# Reading a nanobody interface, change by change

The target was a VOC domain-containing protein, possibly a single domain of it. Its site ran from an alanine-rich helix through a loop of acidic residues and glycines to neighbouring strands.

Target sequence: MQPHFTGTSLITDDVPALAAFYAAVLDADVEGGAPFARVLIPGAVLSFDSTQGMESMVPGAMAGAAGGGFTLEFQVTDVDARHERLLAQGIEILKPPTTQPWGRRSVWLRDPDGNIINLYQEA

Starting nanobody: QVQLQESGGGSVQAGGSLRLSCVASGSFSSFLPMDWYRQAPGKQRELVAGITRLGRTKYGDFVKGRFTISRDNAKNTVYLQMDSLKPEDTAVYYCAARELLSRYDTEIYWGHGTQVTVSS

A model of the two together, with the target as the first chain:
């Protein structure tokens, strides 16, 4: 049986704050609590785990951990409408909506922990 | 910690209406899905209705359109409008919220309950 990708968990010192950010950006419900939360969207699981939760699961895992080196990608229906909401929410935009030669339209932003997010729309 | 307080229970004749309220407080409570459950004497608690922060709802089969759940996020309050009440709706109604304590562990917080009595 081939493995299948089921999702990712962002390790953070402030689960409520990070979950609230993604709830707002993705216009999505969240379930969770202060030590662990996840966004309720279709497809793969996006969750948030406390640094303490990660250390409890795998002692020593956070030692030497470095941030960045990945992006989170979300397909949305209307990138331009989404961009307007992000601006109204005071969210910093790394790159405004731009269409690539192959038709994908993307807006790029950072979450409160500095992770890179791409919200995109296919042509 | 999530704290939940119900209100609005009481006695009513069959066919009548009541509106229950549940105010939530505590950290993370504004994001949690919130449910109403009920428990009649000698029976298990059963789901009546639930609502998410964005307003997605679910209902127990016995509701059959008679009850409506709604939410006011600014007041962190959930309402249960109960119409066409029947004697079998007599129960203690509980507000509940589910908090995840970890990837695998869940805690359910319950209110103290509010009595609904429907007389024939």

Residues are numbered sequentially along each chain, not by an antibody scheme. Nothing was assayed: every structure and every effect on binding was a model's prediction. All changes were made in the binder, and each step built on the running best, initially the starting design.

## Step 1: proline in place of Phe31, lysine in place of Arg53, arginine in place of Tyr104

Predicted binding by the Pro31/Lys53/Arg104 variant trailed that of the running best. Phe31 (CDR1) had rested on target Ala20, Arg53 (CDR2) had made a backbone hydrogen bond to target Asp29, and Tyr104 (CDR3) had touched target Met57. Losing aromatic packing may have mattered, but no reliable pose emerged.

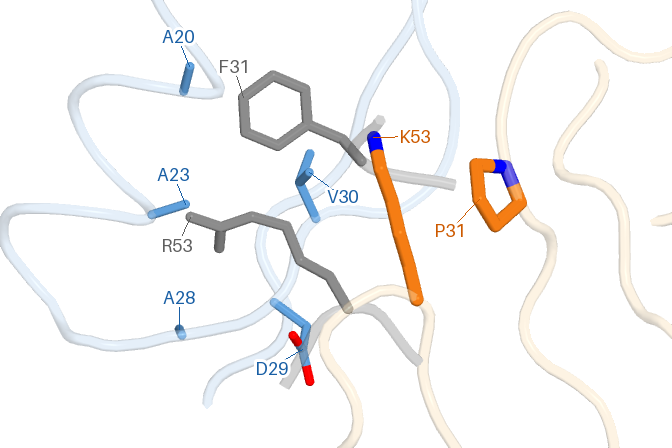
Positions 31 and 53 near target Ala20 and Asp29, with old side chains gray, new ones orange and target residues blue. Only one of the repeated predictions is pictured each time, with dashes for its possible hydrogen bonds; the text goes by what most predictions agree on, which may be fewer bonds.

## Step 2: arginine in place of Glu99, valine in place of Leu101

With Arg99 and Val101 in CDR3, predicted binding weakened. Glu99 had lain against target Gly33 and hydrogen-bonded to the Ala34 backbone, while Leu101 only grazed target Pro35. Charge reversal may have broken that bond, though the variant's placement was uncertain.

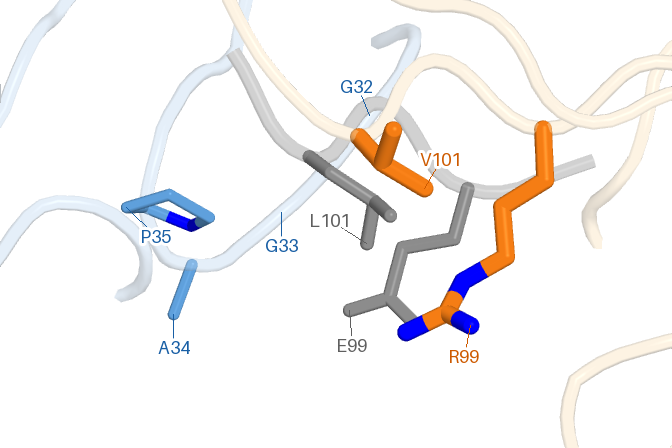
Arg99 and Val101 near target Gly33, Ala34 and Pro35.

## Step 3: valine in place of Pro33, phenylalanine in place of Leu54

The Val33/Phe54 variant was computed to lose affinity. Pro33 (CDR1) had brushed target Val30, and Leu54 (CDR2) had sat against target Ala28 and Asp29. Without a dependable pose, the contacts offered no explanation.

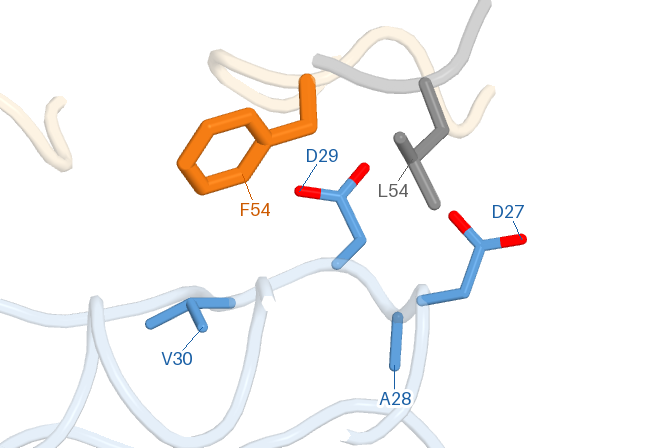
Phenylalanine in place of Leu54, near target Ala28 and Asp29.

## Step 4: proline in place of Arg53, arginine in place of Leu100

For the Pro53/Arg100 variant, the modelled interface bound worse. Leu100 (CDR3) had nestled among target Glu31, Gly32, Phe36 and Arg38. Arginine there might be repelled by Arg38, and proline might distort CDR2, but no trustworthy pose tested either idea.

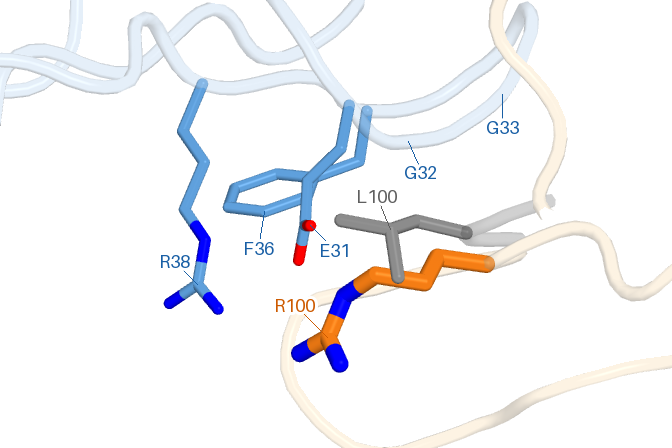
Arginine in place of Leu100, near target Glu31, Phe36 and Arg38.

## Step 5: glutamine in place of Ser29, histidine in place of Arg53, arginine in place of Leu54

The Gln29/His53/Arg54 combination gave a tighter predicted binder and became the running best. Arg54 formed a salt bridge with target Asp27, hydrogen-bonded to the Ala28 backbone and lay along Ala23, Asp29 and Val30. A long cation plausibly suited this acidic stretch.

Gln29 (CDR1) reached target Gly32 and Gly33, where serine had lacked steady contact. His53 gave up the bond to target Asp29 and merely skimmed Val30. The pose also shifted, with binder Phe31 taking over target Pro16 and Val30 from binder Phe28. No single change could be credited.

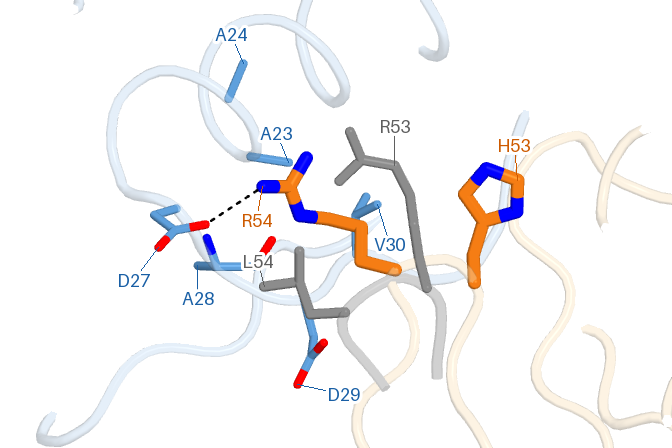
His53 and Arg54 near target Asp27, Ala28, Asp29 and Val30.

## Step 6: tyrosine in place of Thr52

In the Tyr52 variant, predicted recognition of the target was better, and the change was kept. Threonine at this CDR2 position had hydrogen-bonded to target Asp29. Tyrosine lost that bond but stayed against Asp29 and reached target Leu40. The extra nonpolar contact apparently outweighed the costs, which included binder Arg103 losing a hydrogen bond to target Ser47 and Arg54 nearing target Arg85.

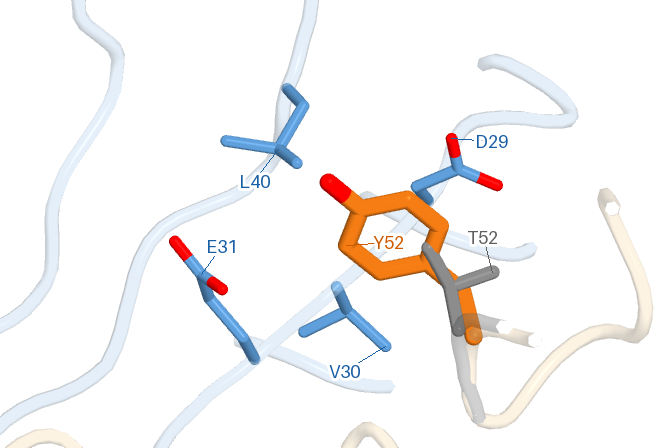
Tyrosine in place of Thr52, near target Asp29 and Leu40.

## Step 7: threonine in place of Ser30, tyrosine in place of Phe31, glutamine in place of Leu100

Predicted binding by the Thr30/Tyr31/Gln100 variant fell far behind the running best, with no secure pose. Ser30 (CDR1) had been peripheral, but Phe31 had covered target Pro16, Ala20 and Val30, and Leu100 had leaned on target Phe36. Burying polar groups against these nonpolar surfaces may have been costly.

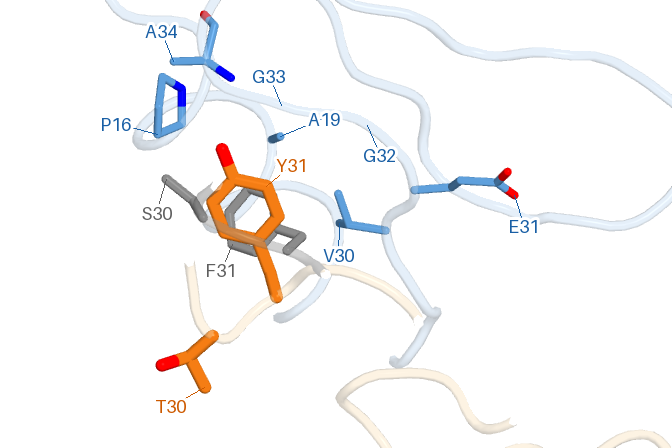
Thr30 and Tyr31 near target Pro16, Val30 and Gly32.

## Step 8: arginine in place of Gln29, histidine in place of Arg54, alanine in place of Arg56

With Arg29, His54 and Ala56, predicted binding weakened sharply, and the pose became uncertain. Gln29 had touched target Gly32, while Arg54 and Arg56 in CDR2 had paired with target Asp27 and Asp29, respectively. Alanine is uncharged and histidine mostly so, making lost salt bridges a plausible cause.

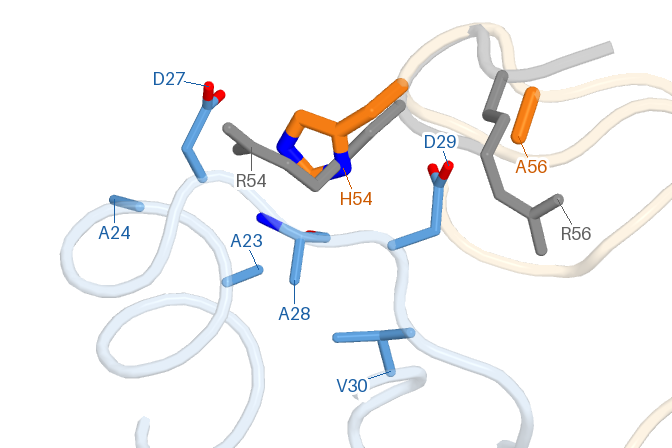
His54 and Ala56 near target Asp27 and Asp29.

## Step 9: leucine in place of Gln29, isoleucine in place of Leu100

The Leu29/Ile100 variant lost much of its predicted affinity. Leu29 touched target Gly33 and Ala34 rather than Gly32. Ile100 made backbone hydrogen bonds with target Gly32 and Gly33 but missed Ala37 and Arg38, which leucine had reached. Binder Phe31 lost contact with target Ala20 and Glu31 and its backbone bond to Gly32, although Tyr52 gained a hydrogen bond to target Glu31. Isoleucine's earlier branching may have fitted poorly, but it was not tested alone.

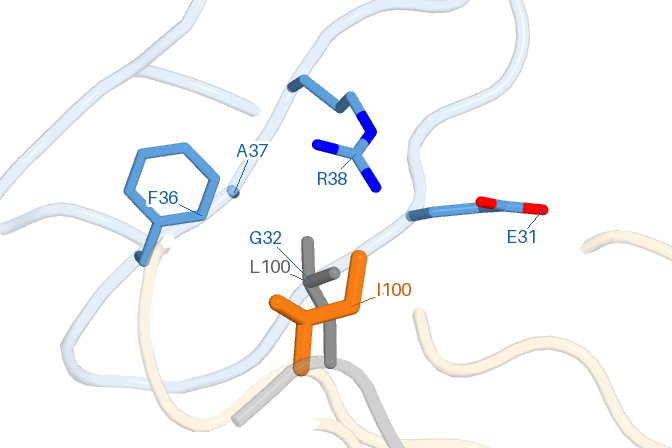
Isoleucine in place of Leu100, near target Phe36, Ala37 and Arg38.

## Step 10: tyrosine in place of Ser30

For the Tyr30 variant, the modelled interface bound about as well as before, and the running best kept serine. Serine had grazed target Pro16, Gly32 and Gly33, and tyrosine grazed only Gly32. The ring apparently found little to grip.

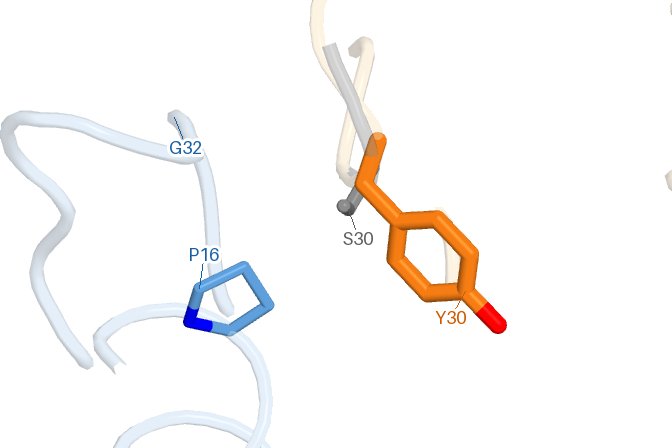
Tyrosine in place of Ser30, near target Pro16 and Gly32.

## Step 11: asparagine in place of Ser30, lysine in place of Pro33

The Asn30/Lys33 pair produced a tighter predicted binder and was carried forward. Asn30 settled onto target Pro16. Lys33 lay against target Glu31, as proline by then did, and may have added charge attraction, though no salt bridge appeared. Binder Gln29 picked up target Gly33, Tyr52 met target Glu31, and His53 made a backbone hydrogen bond to target Asp29, while Arg56 lost its salt bridge. The two changes' contributions could not be separated.

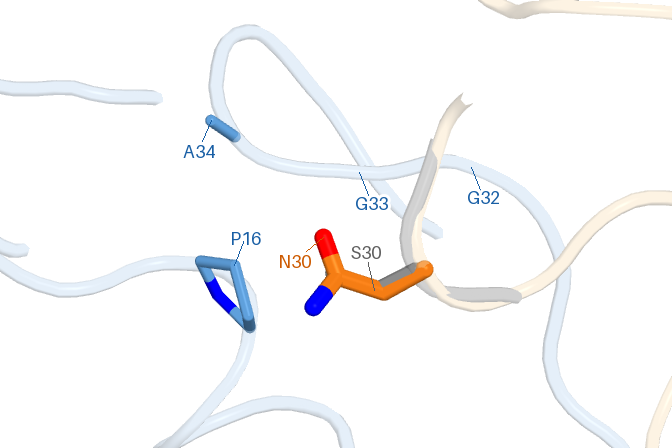
Asparagine in place of Ser30, near target Pro16 and Gly32.

## Step 12: leucine in place of Arg54

In the Leu54 variant, predicted recognition was far poorer. Leucine touched target Asp29 and Val30 but lost the Asp27 salt bridge, the Ala23 contact and the hydrogen bonds to Ala28 and Asp29. Binder Lys33 also left target Glu31. This lone change suggested that arginine's charge and reach mattered greatly.

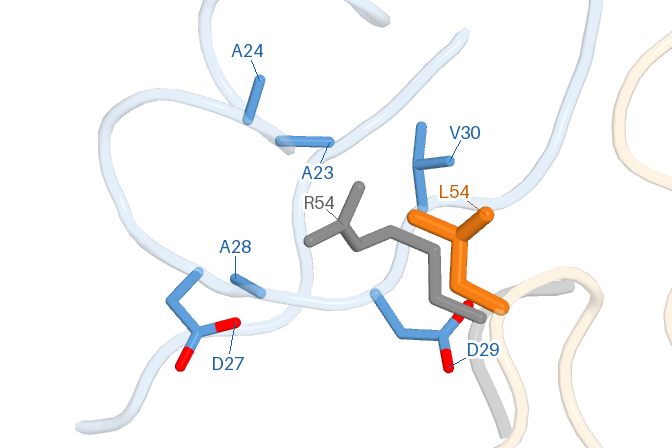
Leucine in place of Arg54, near target Asp27, Asp29 and Val30.

## Step 13: tyrosine in place of Arg54

Predicted binding by the Tyr54 variant lagged far behind the running best, and no convincing pose was found. Tyrosine offers bulk and a hydrogen-bond donor, but these apparently could not replace a positive charge facing target Asp27.

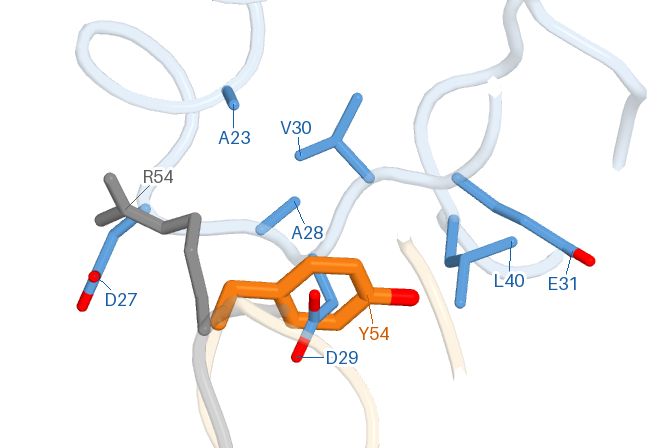
Tyrosine in place of Arg54, overlaid on the earlier design's pose near target Asp27 and Asp29.

## Step 14: leucine in place of Arg54, lysine in place of Arg98, glycine in place of Ser102

With Leu54, Lys98 and Gly102, predicted binding dropped steeply, leaving the pose unresolved. In CDR3, Arg98 had formed a salt bridge with target Glu31, and Ser102 had brushed target Phe36. Leu54 alone had already caused a large loss, so little could be learned about its companions.

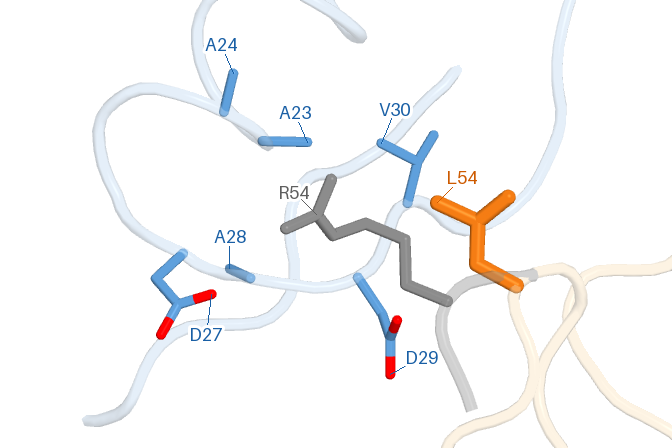
Leucine in place of Arg54, near target Ala23, Asp27 and Asp29.

## Step 15: arginine in place of Tyr52, serine in place of Gly55, asparagine in place of Ser102

The Arg52/Ser55/Asn102 variant was predicted to lose much of its affinity and could not be placed reliably. Tyr52 had spanned target Asp29, Glu31 and Leu40, Gly55 (CDR2) had made a backbone hydrogen bond to target Asp29, and Ser102 had been marginal. Losing the ring or glycine's conformational freedom may have been responsible.

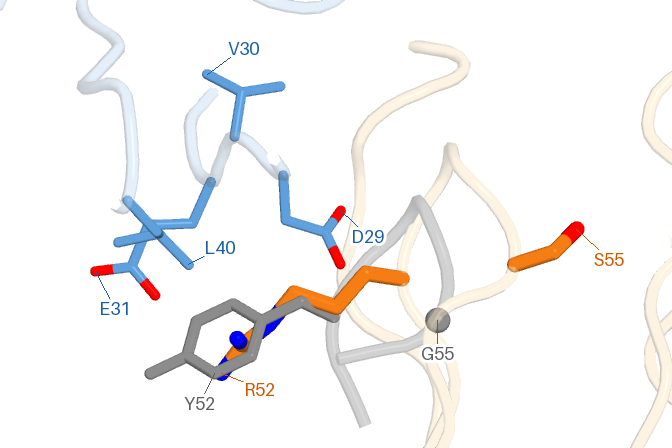
Arg52 and Ser55 near target Asp29, Glu31 and Leu40.

## The resulting design

The overall best came from step 11 and carried Gln29, Asn30, Lys33, Tyr52, His53 and Arg54. Its predicted binding far exceeded that of the start, and its interface was modelled with confidence.

Final sequence: QVQLQESGGGSVQAGGSLRLSCVASGSFQNFLKMDWYRQAPGKQRELVAGIYHRGRTKYGDFVKGRFTISRDNAKNTVYLQMDSLKPEDTAVYYCAARELLSRYDTEIYWGHGTQVTVSS

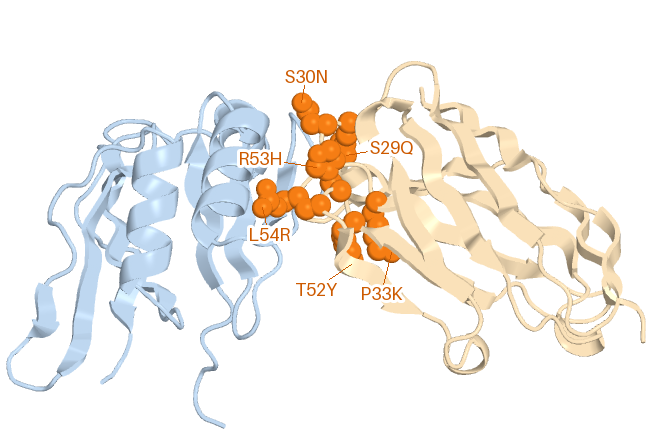
The final complex, with the target pale blue, the binder pale orange and side chains differing from the start as orange spheres.

## What this target wants from a binder

The predictions most clearly favored arginine at binder position 54, facing target Asp27, and tyrosine at 52, reaching target Leu40. Around them, binder residues 53 to 56 held target Asp29 through backbone hydrogen bonds.

The favored design also kept hydrophobic side chains at Phe31, over target Pro16, Ala20 and Val30, and at Leu100, beside target Phe36. Its Arg98 and Arg103 paired with target Glu31 and Asp49, and Tyr104 touched target Met57. None of these was varied alone, and Gln29, Asn30, Lys33 and His53 were likewise favored only in combinations.

The predictions argued against leucine or tyrosine at binder position 54 and gave no reward for added bulk at 30. More tentatively, they discouraged replacing Phe31 or Leu100, even with close relatives.